Student: The target is the thiamine biosynthesis protein ThiS from Pseudomonadota. Its site mixes greasy leucines with charged side chains and polar backbone. How can a nanobody cover the first without stranding the rest?

The target: MITLTLNGEELQLEDNTNIVQLLQKLNLENKRLAVEINQQIVSRSDFNHHILQNQDKVEIVQAIGGGCNNQKY

The starting nanobody: QVKLEESGGGLVQAGRSLRLSCAASEHLSSLLVMGWFRQAPGKERESVAVIARIVGSISYADSVKGRFTISRDNAKKTLYLQMNSLKPEDTAVYYCAARPINLLDGTSWGQGTQVTVSS

Folding the sequences together gives this model.
């Protein structure tokens, strides 16, 4: 079991959970989004092998309605 | 573990509307993900409408976009599905589901409510 902060809320999940698995549990696996862990952006190509750690600070931002270069979605 | 109880199902004619309710035993702020799923006979259960509360996201199945609306009333601990312009293909058992903040507990499911849409 690990405890992490997601968008300011504490949550608990199994050890050895990668970012893809977290997004699946949140029903976000098919959404356009950015993931930041401990203030560092994680590339989407790394999601399936990035293992979340205890006390990680995770920020997820979803772009609803598509993005433009003004980031207003 | 949160308990979920659906209501509002029934037999309706195509083109009409129906509103489903899901009463939760806990405040909705304790849930990270909540939504509606459905299962037609002989088919796999599919998502219909889901709120990912932690990021403020709502997702709809393509087959219901523009016709169904998910909403919630935090004071009543209730999740709703407004189903407009119903079609026979919407006939299914509809389930309320939620994932709490403690993801180790897994998904909680209601018992289901039957919706039957006749032509």
């Amino acid at each position: 079991m690990i405890t992490l902060t997601l968008n300011g809320e504490e949550l608990q999940l199994e050890d050895n959970t990668n970012i893809v698995q977290l997004l699946q549990k949140l029903n976000l696996e098919n959404k356009r989004l950015a993931v930041e862990i401990n203030q560092q952006i994680v590339s989407r190509s790394d999601f399936n092998h990035h293992i979340l750690q205890n006390q990680d600070k995770v920020e997820i931002v979803q772009a609803i309605g598509g993005g433009c270069n003004n980031q207003k979605y | 573990q949160v308990k979920l109880e659906e209501s509002g199902g029934g037999l309706v004619q195509a083109g009409r509307s129906l509103r489903l309710s899901c009463a939760a035993s806990e405040h909705l702020s304790s849930l990270l993900v909540m939504g509606w799923f459905r299962q037609a006979p002989g088919k796999e259960r599919e998502s219909v409408a889901v709120i990912a509360r932690i990021v403020g996201s709502i997702s709809y199945a393509d087959s219901v976009k523009g016709r169904f609306t998910i909403s919630r009333d935090n004071a009543k601990k209730t999740l709703y599905l407004q189903m407009n312009s119903l079609k026979p293909e919407d006939t299914a058992v509809y389930y309320c589901a939620a994932r709490p903040i403690n993801l180790l507990d897994g998904t909680s499911w209601g018992q289901g409510t039957q919706v039957t849409v006749s032509s």

Tutor: Initially, its CDR2 lies against target L6, E9, L28 and I60, while CDR3 covers the target's L11 to E14 and K25. Numbering is sequential along each chain, not an antibody scheme. All structures and binding changes here are computed predictions, not observations.

Student: Does V55→Q/S57→N retain less affinity than the starting design?

Tutor: Yes, far less is predicted. Binder V55 packs against target L28 and I60, and S57 hydrogen-bonds to target Q62. The variant has no reliable placement. A polar amide may suit that greasy patch poorly, but either edit could be responsible.

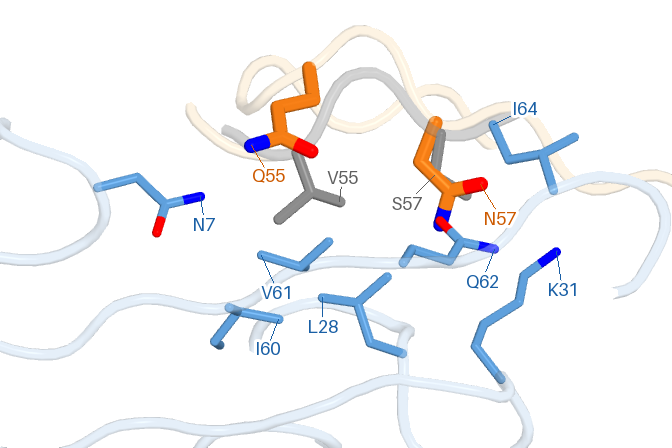
V55→Q/S57→N overlaid on the earlier pose near target L28, I60 and Q62, with old side chains gray, new ones orange and target residues blue. The close-ups each come from a single predicted structure, whose polar contacts are dashed; the text counts only contacts that most of the models share.

Student: What does G56→V/L103→I do to binding?

Tutor: Predicted binding weakens. Binder G56 has no steady contact, whereas L103 touches target L11, L13 and K25 and pairs backbones with Q12. Both edits add branching beside the backbone, which might strain the loops, though the pose is too uncertain to tell.

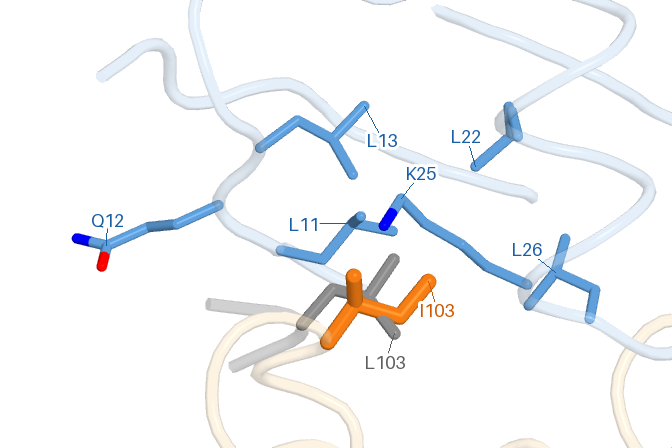
L103→I near target L11, Q12, L13 and K25.

Student: Is S59→I/L103→I better, worse or the same?

Tutor: Much worse, by prediction, again without a dependable pose. Isoleucine cannot make binder S59's side-chain hydrogen bond to target K31. L103→I recurs and is also suspect, but is never tested alone.

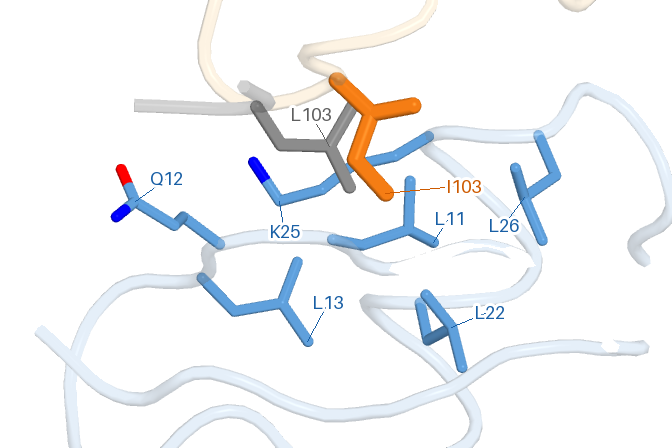
L103→I among target L11, L13, L22 and K25.

Student: How do you rate A52→V/L103→Q?

Tutor: It probably matches the starting design in predicted binding. Binder V52 touches target L28 as alanine does, while Q103 has no steady contact. The pose shifts: binder L104 reaches target L11, I101 moves from L11 to E9, and R99 bonds to the backbone of Q24. That rearrangement may compensate, so we keep the original.

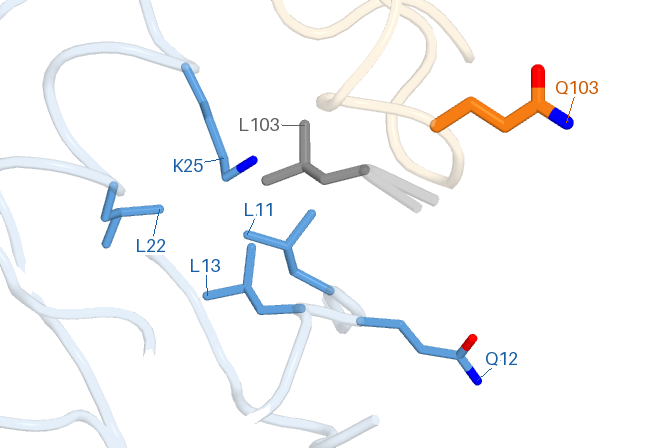
L103→Q near target L11, Q12 and L13.

Student: Does binding shift with A52→T/G56→N?

Tutor: It is predicted to shift upward, making this the working design. Binder T52 keeps alanine's contact with target L28, adds packing on L26 and hydrogen-bonds to the L26 backbone. Threonine offers both a methyl and a hydroxyl, plausibly suiting this mixed surface. N56 has no steady contact, though its contribution cannot be excluded.

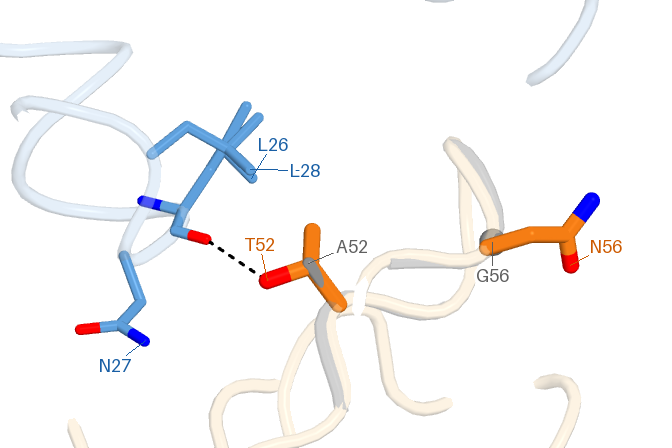
A52→T/G56→N beside target L26, N27 and L28.

Student: Does R99→I/L104→T retain less affinity than the working design?

Tutor: Yes, the prediction is lower. Binder R99 lies along target K25 and bonds to its backbone, despite their like charges; isoleucine only grazes it. Binder L104 covers target M1, Q12, L13 and E14, while threonine just brushes M1. Both shorter side chains seem to lack reach.

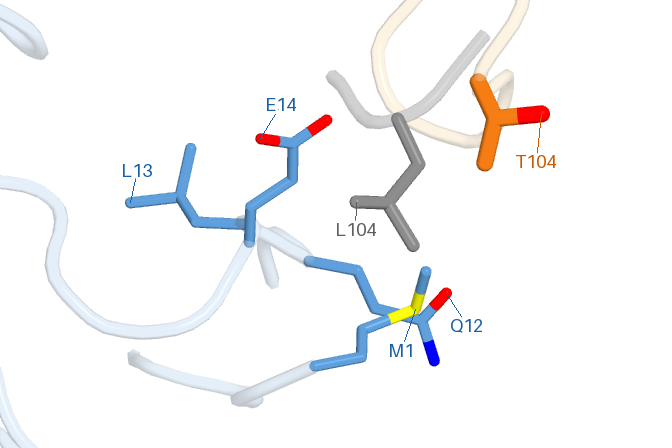
L104→T near target M1, Q12, L13 and E14.

Student: What follows from T52→S/R99→P?

Tutor: Computed binding becomes much weaker, and no clear pose emerges. Serine keeps a hydroxyl for the target's L26 backbone, but proline removes the arginine that reaches target K25 and constrains CDR3. Proline seems the likelier cause.

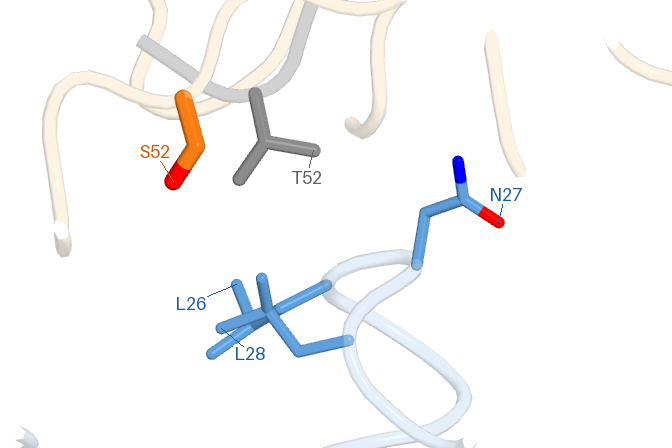
T52→S beside target L26, N27 and L28.

Student: Is S29→T better, worse or the same?

Tutor: About the same in the model, so it is not kept. Neither side chain at this CDR1 position steadily contacts the target, so the extra methyl probably has nothing there to engage.

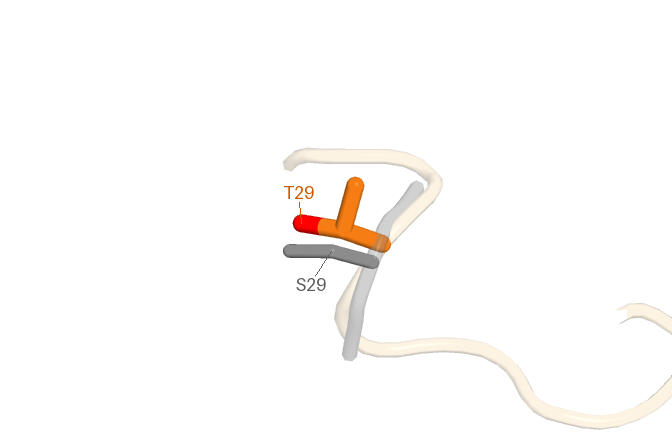
S29→T, with no target residue close enough to draw.

Student: How does N102→H/L104→H compare?

Tutor: It is expected to underperform the working design. Binder position 102 skims target Q12 either way. H104 keeps target M1 and Q12 but loses L13 and E14, suggesting that a flat, polar ring fits there less well than leucine.

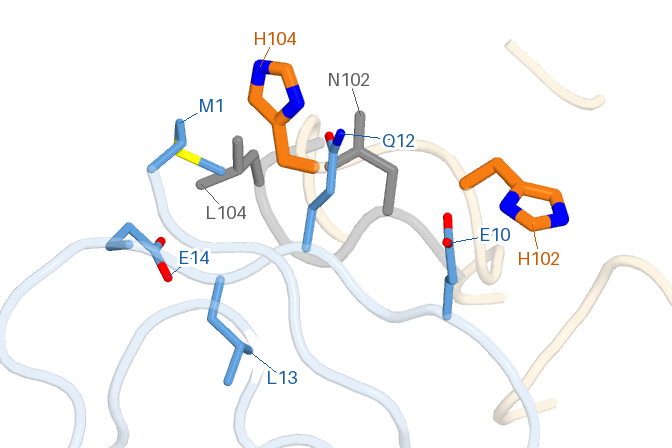
N102→H/L104→H near target M1, Q12, L13 and E14.

Student: Which way, if any, does V55→W/N102→D move binding?

Tutor: Sharply downward in the prediction, with no trustworthy pose. Tryptophan may be too bulky for binder V55's place against target L28 and I60. Aspartate also adds a negative charge near target Q12, on a strand rich in glutamates.

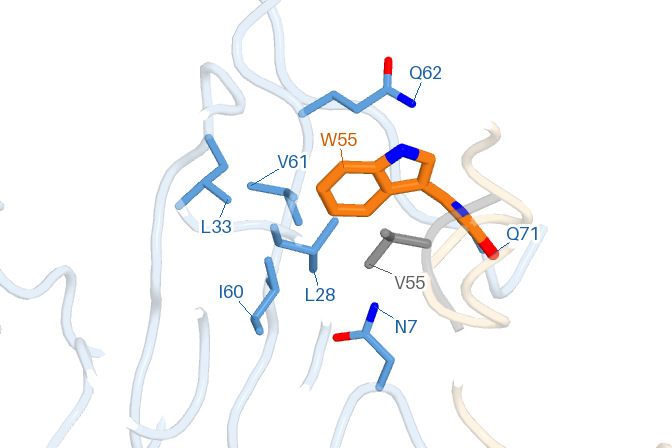
V55→W near target L28, I60 and Q62.

Student: Does T52→S/S57→L retain less affinity?

Tutor: No, about the same is predicted, and the working design stands. Binder S52 keeps the backbone bond to target L26 and the L28 contact, but loses packing on L26. Binder S57 only brushes target L28 and K31 in the working design, whereas leucine packs against K31. Loss and gain may cancel, and serine's tolerability here strengthens the suspicion of R99→P.

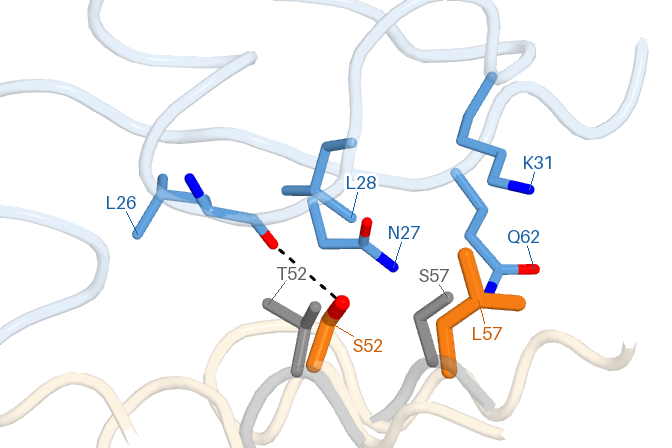
T52→S/S57→L near target L26, L28 and K31.

Student: What is the consequence of I101→V/N102→F?

Tutor: Modelled binding weakens. Binder I101 rests on target L11, while the smaller valine merely skims E9, L11 and Q12. F102 gains packing on target Q12, but that apparently does not make up the difference.

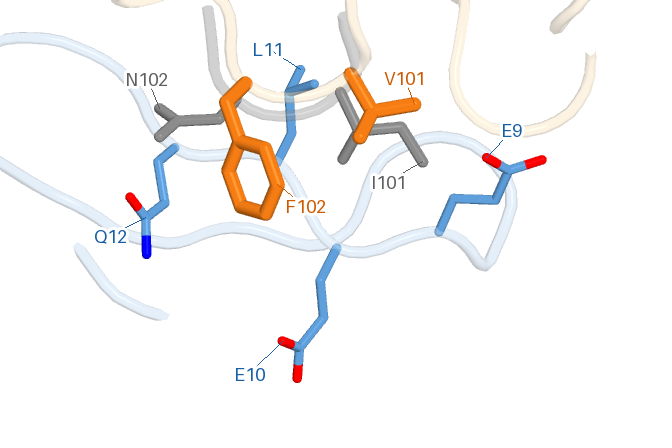
I101→V/N102→F along target E9 to Q12.

Student: Is L32→Y better, worse or the same?

Tutor: Far worse, as predicted. Binder L32 packs on target L26; tyrosine keeps that, adds L11 and hydrogen-bonds to the backbone of E10. These contacts do not explain the drop. The ring may crowd the site, but more contacts clearly need not mean a better design.

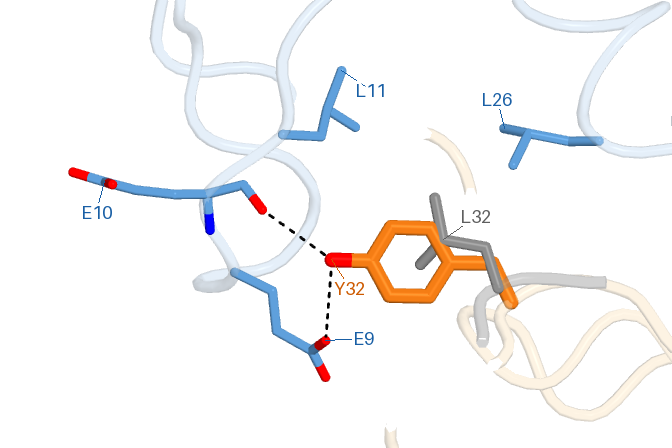
L32→Y near target E10, L11 and L26.

Student: How would you evaluate S57→T/N102→D?

Tutor: Its predicted binding probably falls short of the working design's. Binder T57 firms up a glancing contact with target L28, and D102 skims target Q12 as asparagine does. The contacts offer no explanation, though repulsion from target glutamates is conceivable. Since this variant keeps a pose, tryptophan looks more responsible for the earlier V55→W/N102→D result.

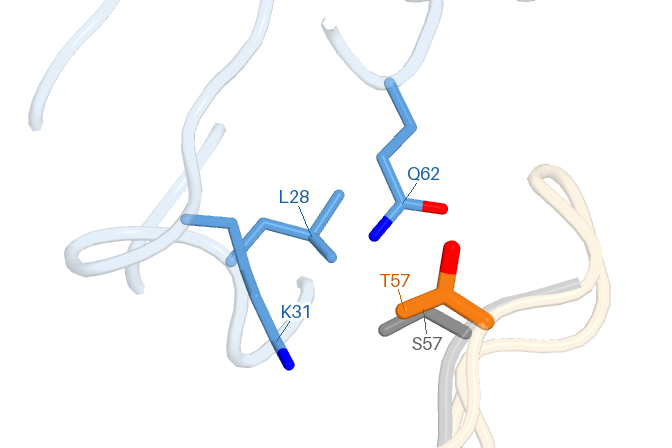
S57→T near target L28, K31 and Q62.

Student: Does I54→N shift binding?

Tutor: Steeply downward, according to the model, leaving no credible pose. Binder I54 packs against target L6, N7 and E9, and its backbone bonds to N7. Asparagine is similar in size but polar, so this lone edit suggests that nonpolar packing here anchors CDR2.

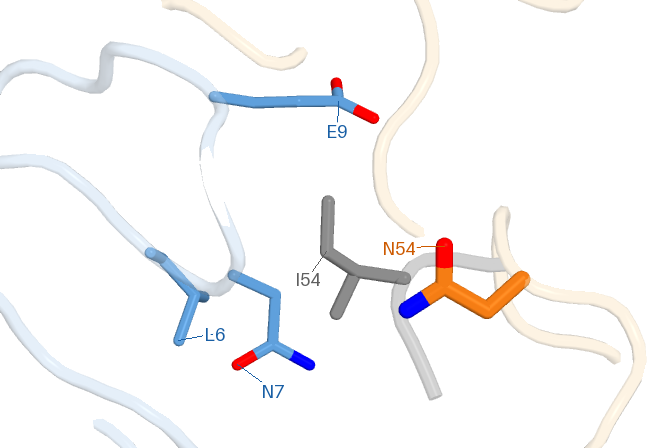
I54→N overlaid on the earlier pose beside target L6, N7 and E9.

Student: Does L32→I retain less affinity?

Tutor: No, it is predicted to hold more, and it becomes the working design. Both isomers pack on target L26, so the contacts do not reveal why. Together with the tyrosine result, it suggests that a compact aliphatic shape fits best.

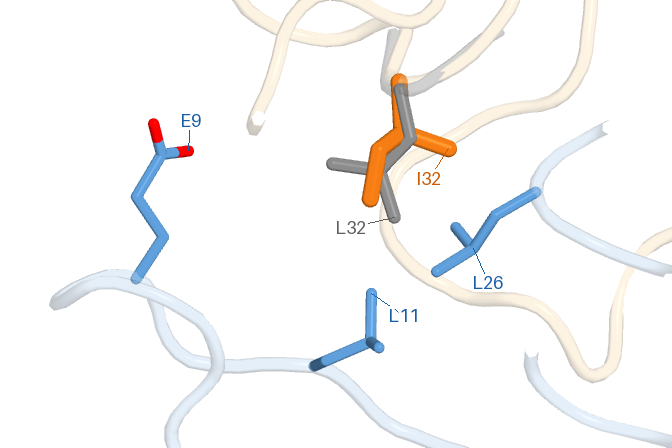
L32→I near target E9, L11 and L26.

Student: What does S57→L/G106→P do to binding?

Tutor: Predicted binding strengthens, and both edits are carried forward. Binder L57 replaces glancing contacts with packing on target K31, whose long carbon chain can suit leucine, and a backbone bond to target Y73. Hydrogen bonds from binder I58 to target K31 and binder N102 to target Q12 disappear. P106, like glycine, has no steady contact but may stiffen CDR3. Neither edit earns sole credit.

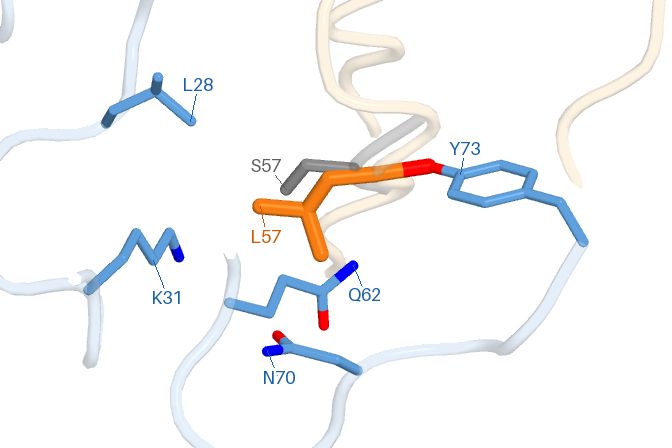
S57→L near target K31, Q62 and Y73.

Student: Is V50→F/L103→P better, worse or the same?

Tutor: Much worse in the prediction, with no settled pose. Phenylalanine may crowd the spot where binder V50 meets target N27. Proline lacks a backbone amide hydrogen, which could disrupt binder L103's pairing with target Q12, besides altering its packing on L11 and K25.

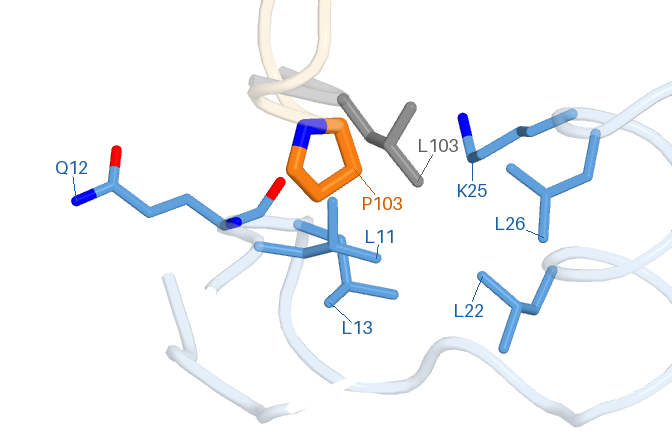
L103→P overlaid on the earlier pose near target L11, Q12 and K25.

Student: Which design comes out best overall?

Tutor: The one carrying L32→I/A52→T/G56→N/S57→L/G106→P. It is predicted to bind far better than the start, with moderate confidence in its interface.

Its sequence: QVKLEESGGGLVQAGRSLRLSCAASEHLSSLIVMGWFRQAPGKERESVAVITRIVNLISYADSVKGRFTISRDNAKKTLYLQMNSLKPEDTAVYYCAARPINLLDPTSWGQGTQVTVSS

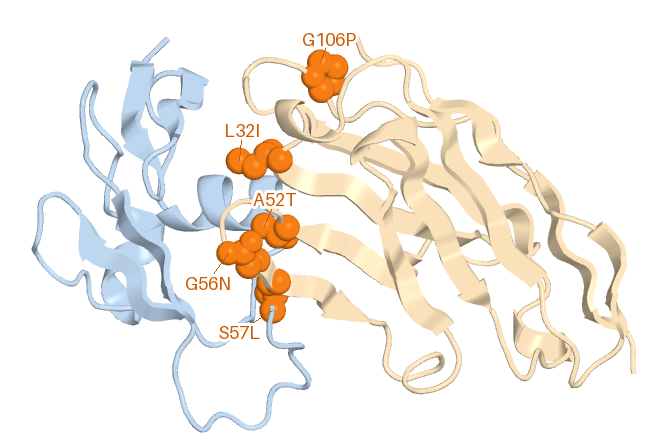
The whole final complex, with the target pale blue, the binder pale orange and side chains that differ from the start as orange spheres.

Student: So what does this target want from a binder?

Tutor: The predictions favor aliphatic side chains on its nonpolar patches: binder I32 on target L26, I54 on L6, V55 on L28 and I60, and L104 across M1 and Q12 to E14. They also favor binder I101 by target E9 and L57 against K31. Binder L103 packs on target L11 and pairs backbones with Q12, although a shifted pose can manage without it.

Among polar contacts, they favor a small hydroxyl side chain at binder 52 for the target's L26 backbone, and keeping R99 for the K25 backbone, S59 for K31 and R53 for its salt bridge with E9, though R53 is never varied.

The clearest things to avoid are tyrosine at binder 32 and asparagine at 54. Paired edits also caution against bulky rings at 50 and 55, glutamine at 55, proline at 99 or 103, isoleucine at 103, aspartate at 102, and shorter or more polar replacements at 99, 101 and 104.